# Changing an antibody Fv against a phosphoribosyltransferase domain

The target is a phosphoribosyltransferase domain-containing protein from Balneolaceae.

Target sequence: MMILLDSKHMHRTIKRMSYQILEEAGDSSVCLVGINSRGFALAGILKESLDEVMPNPADIYQFREKSDETILFRNPPSESQILVIVDDVIFSGETMFNCFQKIPELFLYQKICVTVLADRGHRKFPILAGIVGLHVPTKLNEHVELLLDGNKPGQLVLIKR

Starting Fv, with heavy (HC) and light (LC) chains each numbered sequentially: VH: QVQLVQSGAEVKKPGSSVKVSCKASGGFSGESVVSWVRQAPGQGLEWMGGIIILVGKANYAQKFQGRVTITADESSAYMELSSLRSEDTAVYYCATSNIGVSPNLLLYWGQGTLVTVSS VL: DIQMTQSPSTLSASVGDRVTITCRASQNIRKFLAWYQQKPGKAPNLLIYKASNLHTGVPSRFSGSGSGTEFTLTISSLQPDDLATYYCQQYKRGVTFGQGTKVEVK

Predicted structure:
């Protein structure tokens, strides 16, 4: 197991990513969708950073890949809003594609951003991550994982299998 | 710059259907959105609907719901309009946007396809 | 739905004139407004997005302004190549076009 980002460097990376989201949003508010437990934990930290500087708090939701449920947003956007889909790692893009399939009313957002902490390459699905923490080209037997400390991001690691 | 090439002009009888194609040079990316906009002779622009390429999700203007079907593959998008009437005589444009810019901002346009509906 | 109303419907101007076209939205669209130019027999082309940003390759004589419900397209010095119909379009919620403004050269 190799540490790619320790907790300190990971939090600085997440802070940079939050400023990139702020730039993409402009005057629009932000809706975050975190993929599974790790993407949701990352989205939580992004929300904390965004809420410090934005006039309106970012909305946050979770997509759970193993659930059959469509994500039920509390309200459709009544104002201009950007959609930010957040995961810890993107590889083939399949999980991200499945998430897009479950988000209703995609045409109502002013912009849709894909944000990941690590991009491994090797796409099967034609998804380009717009905001990337770290580019980590990996071999097929290598895995990149965000380790959680409780329900918060801990470290980003590389694991050979 | 994206170049969009549409299929040729068509003459149709009332009650029939028409399917217009729109091909992107180099293909569409997953982030691409293809919208369809028509313009009757001497009239303005009217949005019919669009499709997000990655997920194949289409959205339709209420006026056309039930008569229009928008589909896509990797290199082309298609608009099919059924139960044609004489007032459907128009130039039909495809136009692209990108979800990372805005799904509803029409960045690049095809050359248009004239569809004439007459008996 | 958000309705877009342009004025005037038609205008005539001489080469070198300053031309102003207005677009009014039925509700607040912030700055989510685009302007398109359509020359006779051709497809529309994007001129301006987000109310005031020039699209790549658009001459600097074109400018846009406004926010909320009132928007303006200005051509600072009309050229013969600017003979066209101009459309505004909101993209705050869905897609709605104005009815168009035909610009003719005297």
């Amino acid at each position: 197991m190799m540490i790619l980002l320790d907790s300190k460097h990971m939090h600085r990376t997440i802070k940079r990513m939050s400023y990139q989201i702020l730039e993409e949003a402009g005057d629009s508010s932000v809706c975050l969708v975190g993929i599974n437990s790790r993407g949701f934990a990352l989205a939580g930290i992004l929300k904390e950073s965004l809420d410090e500087v934005m006039p309106n708090p970012a909305d946050i939701y979770q997509f759970r890949e193993k659930s059959d449920e469509t994500i039920l947003f509390r309200n459709p956007p009544s104002e201009s809003q950007i959609l930010v889909i957040v995961d810890d790692v993107i590889f083939s893009g399949e999980t991200m594609f499945n998430c897009f399939q479950k988000i209703p009313e995609l045409f109502l957002y002013q912009k849709i951003c894909v944000t990941v902490l690590a991009d491994r390459g090797h796409r099967k699905f034609p998804i380009l991550a717009g905001i990337v923490g770290l580019h980590v080209p990996t071999k097929l037997n290598e895995h990149v994982e965000l380790l959680l400390d409780g329900n918060k991001p801990g470290q980003l690691v590389l694991i050979k299998r | 710059q994206v170049q969009l090439v549409q299929s040729g002009a068509e003459v149709k009888k009332p009650g029939s259907s028409v399917k217009v194609s729109c091909k992107a040079s180099g293909g569409f990316s997953g982030e691409s959105v293809v919208s369809w906009v028509r313009q009757a002779p001497g009239q303005g622009l009217e949005w019919m609907g669009g499709i997000i390429i990655l997920v194949g999700k289409a959205n339709y203007a209420q006026k056309f719901q039930g008569r229009v079907t928008i589909t896509a593959d990797e290199s082309s998008a298609y608009m099919e309009l059924s139960s044609l009437r004489s007032e459907d005589t128009a130039v039909y444009y495809c136009a692209t946007s990108n979800i990372g810019v805005s799904p509803n901002l029409l960045l690049y346009w095809g050359q248009g396809t004239l569809v004439t509906v007459s008996s | 739905d958000i309705q877009m109303t342009q004025s005037p419907s038609t205008l005539s101007a001489s080469v070198g004139d300053r031309v102003t076209i207005t677009c009014r939205a039925s509700q607040n669209i912030r700055k989510f407004l685009a302007w398109y130019q359509q020359k006779p027999g051709k497809a529309p082309n994007l001129l301006i997005y987000k109310a005031s940003n020039l699209h790549t390759g658009v001459p600097s004589r074109f400018s846009g302004s406004g926010s909320g419900t009132e928007f303006t397209l200005t051509i600072s010095s009309l050229q013969p190549d600017d003979l066209a119909t101009y459309y505004c379009q909101q993209y705050k919620r869905g897609v709605t076009f104005g009815q168009g403004t035909k610009v003719e050269v005297k």

All structures and binding effects here are model predictions, so experiments might show something different.

## HC glycine 50 to methionine, HC asparagine 104 to isoleucine

Is this pair of changes deleterious to binding of the target?

Prediction: Yes, deleterious, so the starting design remains the baseline. HC Met50 presses against target Phe107, which glycine only grazes, but HC Ile104 cannot make asparagine's hydrogen bond to the Phe107 backbone. HC Val33 and Lys57 also lose contacts. Crowding, the missing bond or both may be responsible.

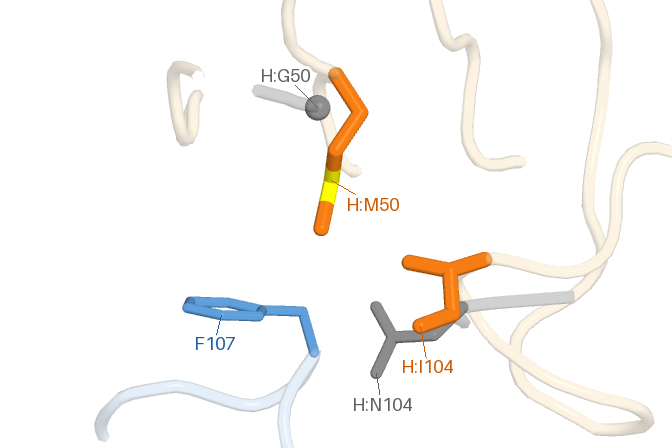
HC glycine 50 to methionine and asparagine 104 to isoleucine beside Phe107, with old side chains gray, new ones orange and target residues blue. The close-ups each come from a single predicted structure, whose polar contacts are dashed; the text counts only contacts that most of the models share.

## HC glutamate 31 to asparagine, LC arginine 30 to glutamate

In the model, do these changes tighten or loosen the complex?

Prediction: They tighten it, and this mutant becomes the baseline. HC Asn31 keeps glutamate's packing and hydrogen bond with target Leu128. LC Glu30 gives up target Asp27 and hydrogen-bonds to the side chain and backbone of Ser80. The HC Val55 backbone also gains a bond to target Gln101. Neither change can be credited alone.

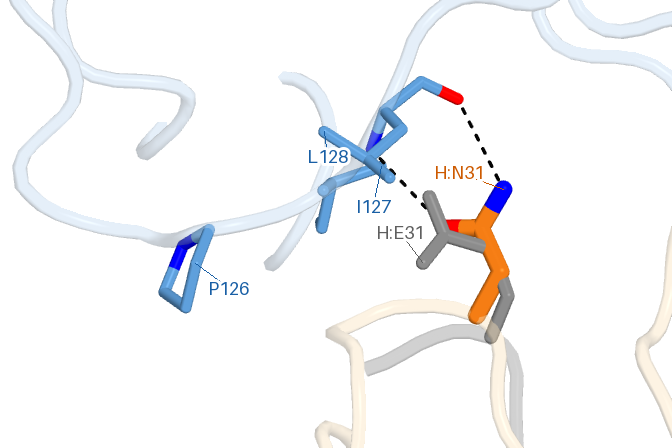
HC glutamate 31 to asparagine beside target Pro126, Ile127 and Leu128.

## HC glycine 30 to alanine, HC leucine 54 to lysine, LC lysine 50 to glutamate

Does this mutant gain or lose affinity?

Prediction: It loses a great deal and is set aside. No reliable bound arrangement emerges. In the baseline, HC Gly30 bonds to the target Pro126 backbone, HC Leu54 rests against Pro126 and Ile127, and LC Lys50 makes no lasting contact. Bringing a charge to leucine's nonpolar patch is a plausible cost.

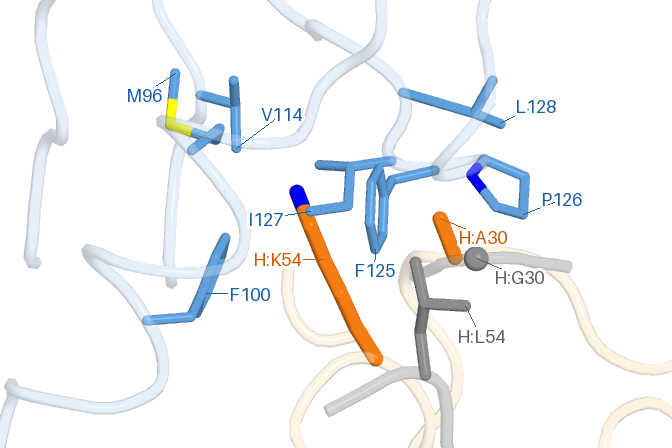
HC leucine 54 to lysine and glycine 30 to alanine, overlaid on the baseline pose near target Phe100, Pro126 and Ile127.

## HC glycine 30 to leucine, LC tyrosine 91 to phenylalanine, LC arginine 93 to glycine

Tell me, does this combination compromise binding?

Prediction: Yes, and the baseline stays. HC Leu30 trades a backbone hydrogen bond with target Pro126 for packing, LC Gly93 loses arginine's bond to target Pro77, and HC Asn31 stops packing against target Leu128. LC Phe91 keeps its backbone bond to target Gln110, which needs no tyrosine hydroxyl.

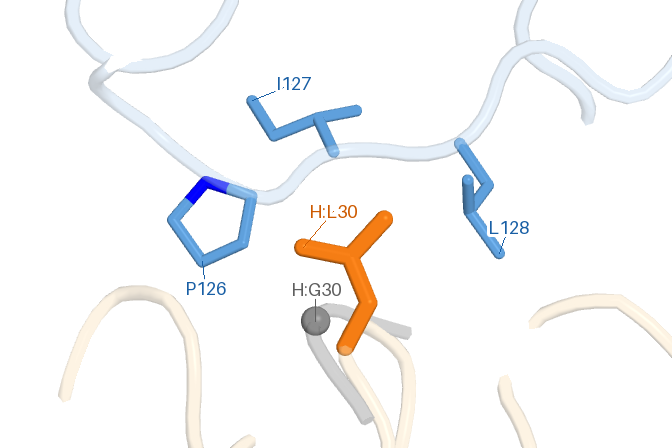
HC glycine 30 to leucine beside target Pro126, Ile127 and Leu128.

## HC proline 103 to aspartate, LC lysine 92 to threonine

Is this mutant better, worse or the same as the baseline?

Prediction: Far worse, and too uncertainly placed to show new contacts. In the baseline, which stands, HC Pro103 lies against target Phe107, while LC Lys92 engages target Ser78, Glu79 and Gln110. Burying a carboxylate beside the aromatic ring may be costly, as may removing the lysine.

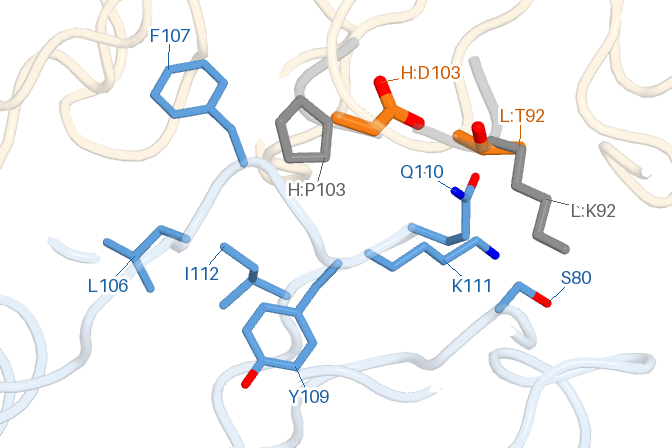
HC proline 103 to aspartate and LC lysine 92 to threonine, overlaid on the baseline pose near target Ser80, Phe107 and Gln110.

## HC valine 101 to threonine, HC proline 103 to threonine

Are these threonines deleterious to binding?

Prediction: No, they are roughly neutral and are not kept. HC position 101 remains marginal to the interface. HC Thr103 exchanges packing against target Phe107 for hydrogen bonds to the Tyr109 and Gln110 backbone. Meanwhile HC Ser102 loses its bond to Gln110, so gains and losses may cancel.

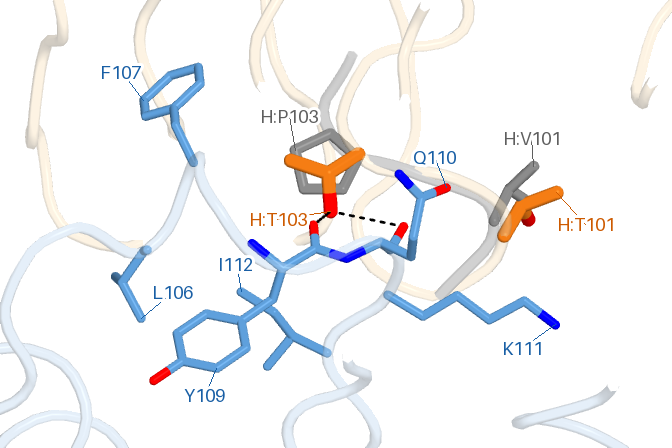
HC proline 103 to threonine and valine 101 to threonine beside target Phe107, Tyr109 and Gln110.

## HC asparagine 31 to tryptophan, HC leucine 54 to arginine

Does this pair tighten or loosen the modelled complex?

Prediction: It loosens it greatly, leaving no trustworthy structure, and is dropped. HC Asn31 normally holds target Leu128, next to HC Leu54 on Pro126 and Ile127. As with lysine, a charge at HC position 54 is suspect, although tryptophan's bulk could also interfere.

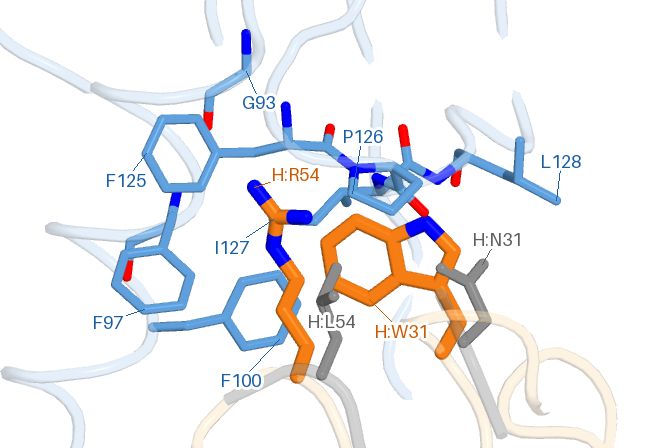
HC leucine 54 to arginine and asparagine 31 to tryptophan, overlaid on the baseline pose near target Phe97, Ile127 and Leu128.

## HC asparagine 31 to leucine, HC glycine 50 to aspartate

Tell me, is affinity gained or lost here?

Prediction: Much is lost, and the baseline holds. The model cannot settle on how this mutant sits. Leucine's side chain cannot hydrogen-bond to target Leu128 as asparagine's does, and aspartate would bring a charge close to target Phe107. Either could contribute.

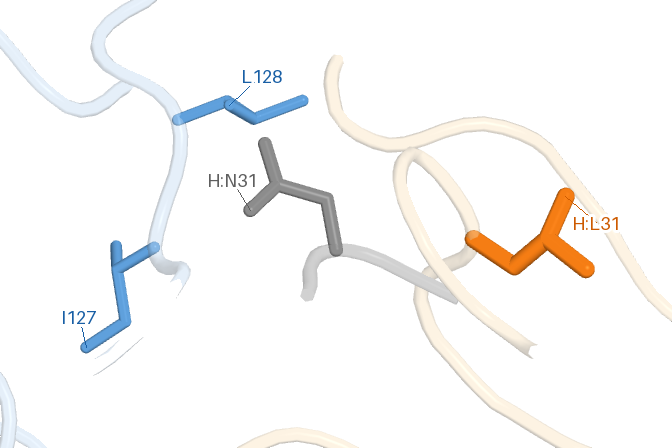
HC asparagine 31 to leucine, overlaid on the baseline pose near target Ile127 and Leu128.

## HC glycine 50 to leucine

Does HC glycine 50 to leucine compromise binding?

Prediction: Yes, severely, so glycine stays. HC Leu50 reaches target Phe107, but HC Val33 loses that ring, and HC Val55 loses its packing with target Phe97 and its bond to Gln101. This isolated change suggests there is little room for a side chain, which also fits the methionine and aspartate mutants.

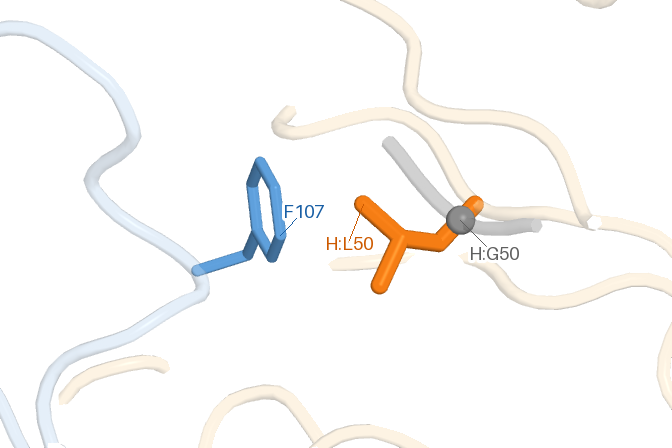
HC glycine 50 to leucine beside target Phe107.

## HC valine 55 to isoleucine, HC lysine 57 to arginine, LC glutamate 30 to arginine

Can you tell me whether this mutant binds better, worse or the same?

Prediction: About the same, and it is not adopted. HC Ile55 still covers target Phe97 and Phe100, and HC Arg57 reproduces lysine's bonds to the backbone of target Phe100, Gln101 and Ile103. LC Arg30 returns from target Ser80 to Asp27. Similar contacts appear to replace one another.

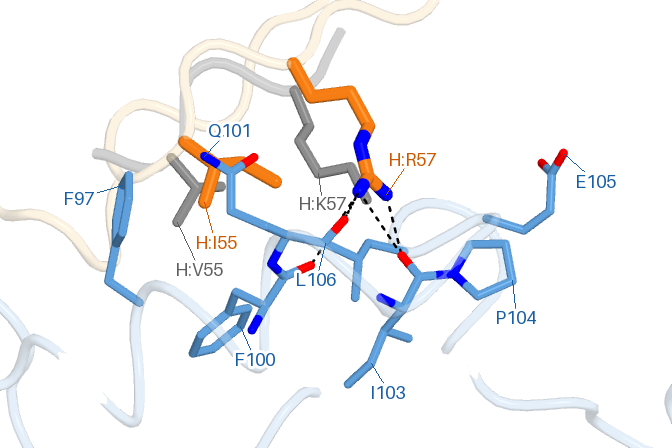
HC lysine 57 to arginine and valine 55 to isoleucine beside target Phe97, Phe100, Gln101 and Ile103.

## HC glycine 100 to asparagine, HC serine 102 to threonine

Are these changes deleterious to binding?

Prediction: Yes, so neither is kept. HC Asn100, like glycine, only brushes the target, and HC Thr102 preserves the bond to target Gln110. Farther away, HC Gly30 loses its bond to target Pro126 and HC Asn31 its packing against Leu128. The added bulk may shift how the antibody sits.

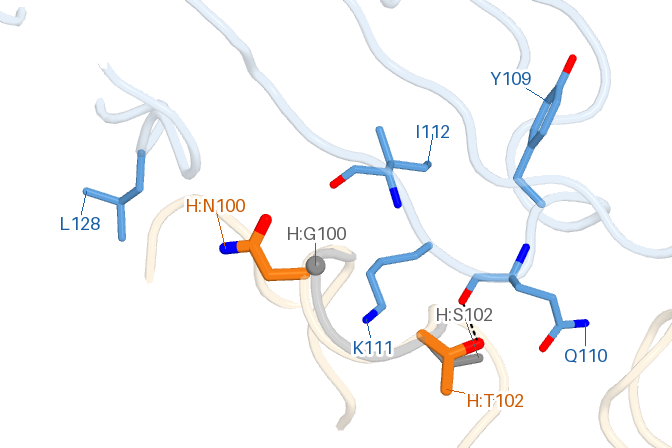
HC glycine 100 to asparagine and serine 102 to threonine beside target Gln110, Lys111 and Ile112.

## HC asparagine 104 to arginine

In the model, does HC asparagine 104 to arginine tighten or loosen the complex?

Prediction: It tightens it, giving a new baseline. Arginine keeps the bond to the target Phe107 backbone, adds bonding to the Tyr109 backbone and lies against Phe107. HC Trp47 also meets Phe107, and LC Arg93 forms a salt bridge with target Glu79, though HC Val55 and Lys57 shed contacts. A longer hydrogen-bond donor seems to suit these carbonyls, to which isoleucine offers nothing.

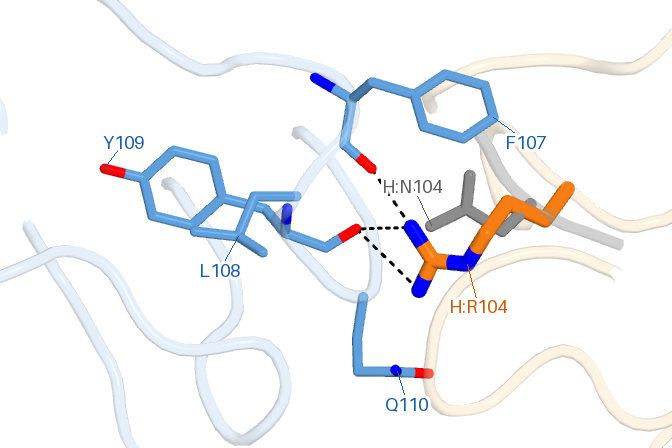
HC asparagine 104 to arginine beside target Phe107, Leu108 and Tyr109.

## HC serine 29 to proline

Does the HC serine 29 to proline mutant gain or lose affinity?

Prediction: Neither; affinity is essentially unchanged, and serine stays. Both residues merely skim target Pro126. Elsewhere, HC Val55 picks up target Leu106 while LC Lys92 loses its bond to target Gln110. The changed position looks peripheral.

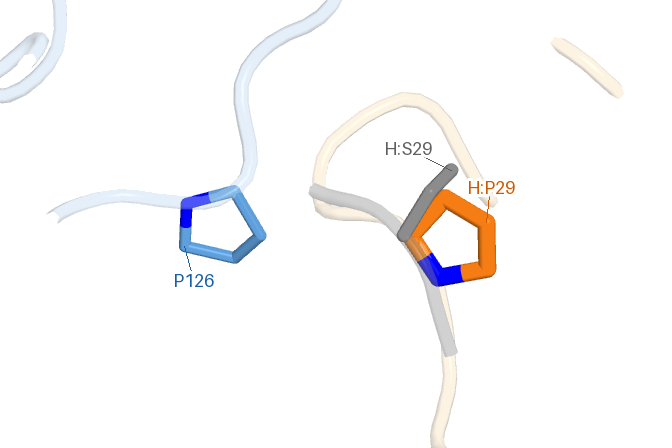
HC serine 29 to proline beside target Pro126.

## HC lysine 57 to arginine, HC alanine 58 to threonine, HC proline 103 to leucine

Tell me, do these changes compromise binding?

Prediction: They don't; they strengthen it and join the baseline. Where proline meets target Phe107, HC Leu103 also reaches Tyr109, Lys111 and Ile112. Its backbone bonds to that of Gln110, plausibly through the amide hydrogen proline lacks. HC Arg57 extends backbone bonding from target Gln101 to Phe100 and Ile103 and leans on Leu106. HC Thr58 hardly reaches Phe107, and HC Trp47 and Arg104 stop packing there. Leucine is a tempting explanation, since HC Arg57 also appears in a neutral mutant, but nothing isolates it.

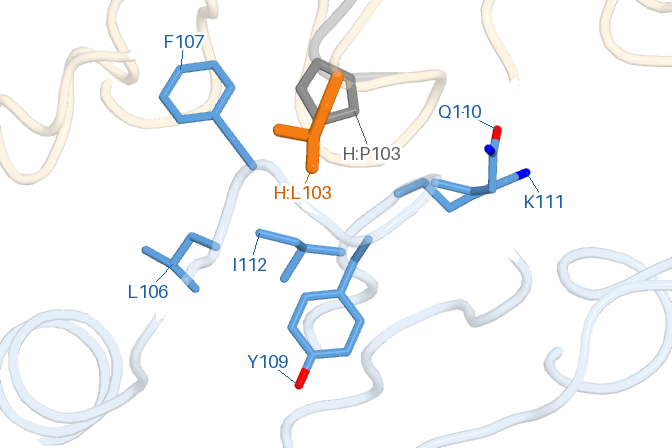
HC proline 103 to leucine beside target Phe107, Tyr109, Lys111 and Ile112.

## HC valine 33 to threonine, HC valine 55 to proline, LC phenylalanine 32 to tryptophan

Is binding now better, worse or the same?

Prediction: Worse, so the baseline stands. LC Trp32 loses phenylalanine's close fit against target Gln110, and HC Thr33 loses a faint touch on target Phe107. HC Pro55 keeps valine's partners and adds target Leu106, but neighbouring HC Leu54 comes off Phe100. The lost packing may outweigh the gain.

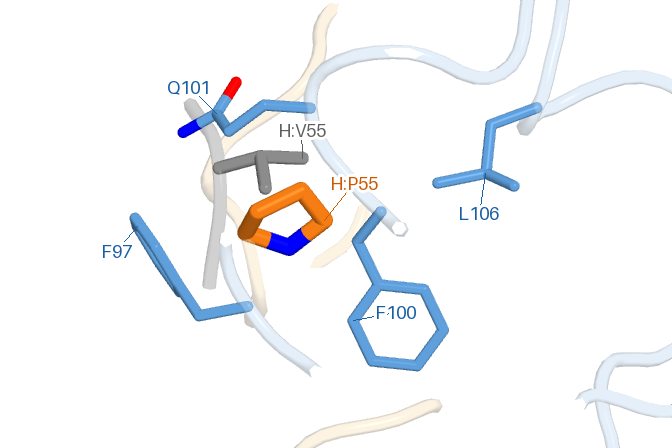
HC valine 55 to proline beside target Phe97, Phe100, Gln101 and Leu106.

## HC isoleucine 52 to methionine, LC arginine 93 to lysine

Is this pair deleterious to binding?

Prediction: No, it is about neutral and is not carried forward. HC Met52 covers target Leu106 and Phe107 as isoleucine does, and LC Lys93 stays against target Glu79. Both preserve the side chain's character, and LC Glu30 loses its bond to target Ser80 without evident cost.

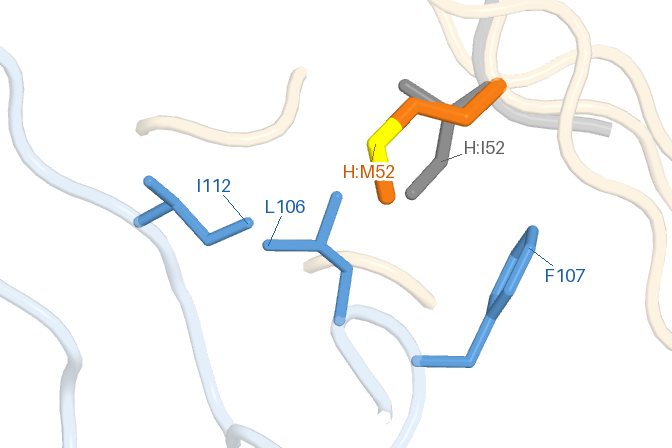
HC isoleucine 52 to methionine beside target Leu106, Phe107 and Ile112.

## LC glutamate 30 to histidine, LC tyrosine 91 to lysine

Do these changes tighten or loosen the modelled complex?

Prediction: Neither to any clear degree, and the baseline remains. LC His30 lets go of target Ser80, while LC Lys91 retains the backbone bond to target Gln110. HC Leu103 gains packing against Gln110, and LC Lys50 approaches the like-charged target Lys111. These effects may offset each other.

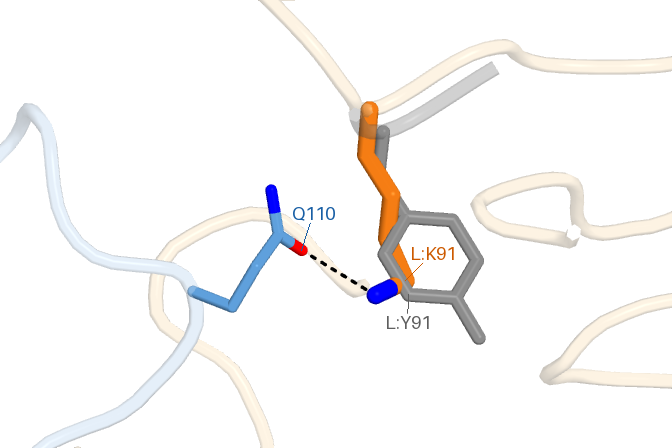
LC tyrosine 91 to lysine beside target Gln110.

## What this target wants from a binder

The best design overall: VH: QVQLVQSGAEVKKPGSSVKVSCKASGGFSGNSVVSWVRQAPGQGLEWMGGIIILVGRTNYAQKFQGRVTITADESSAYMELSSLRSEDTAVYYCATSNIGVSLRLLLYWGQGTLVTVSS VL: DIQMTQSPSTLSASVGDRVTITCRASQNIEKFLAWYQQKPGKAPNLLIYKASNLHTGVPSRFSGSGSGTEFTLTISSLQPDDLATYYCQQYKRGVTFGQGTKVEVK

It carries HC Asn31, Arg57, Thr58, Leu103 and Arg104 with LC Glu30. It is predicted to bind far better than the start, through a confidently modelled interface.

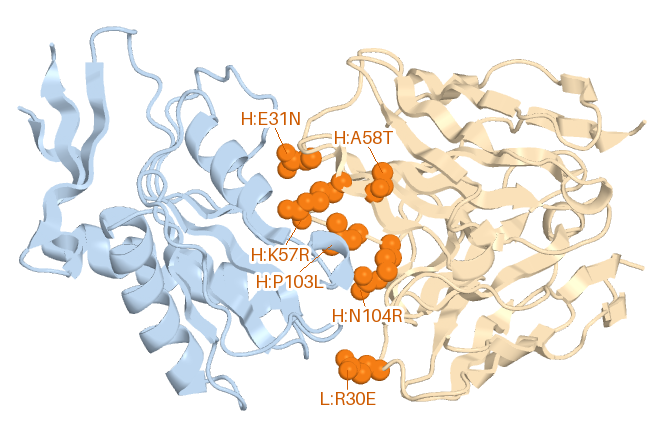
The final complex, with the target pale blue, the binder pale orange and side chains that differ from the start as orange spheres.

The predictions favor nonpolar side chains at HC positions 52, 54, 55, 99 and 103, covering target Phe97, Phe100, Leu106, Phe107 and Ile112. Around that patch, they favor long hydrogen-bond donors to the target backbone: arginine at HC 104, and lysine or arginine at HC 57. HC Gly30 and Asn31 hold the target's Pro126 to Leu128 loop, and LC Phe32 rests against target Gln110. HC 29 and LC 30 and 91 appear more tolerant.

The predictions argue most directly against enlarging HC Gly50. Less certainly, because the changes come in combinations, they disfavor positive charge at HC 54, negative charge at HC 103, large nonpolar residues at HC 31 and added bulk at HC Gly30 or Gly100.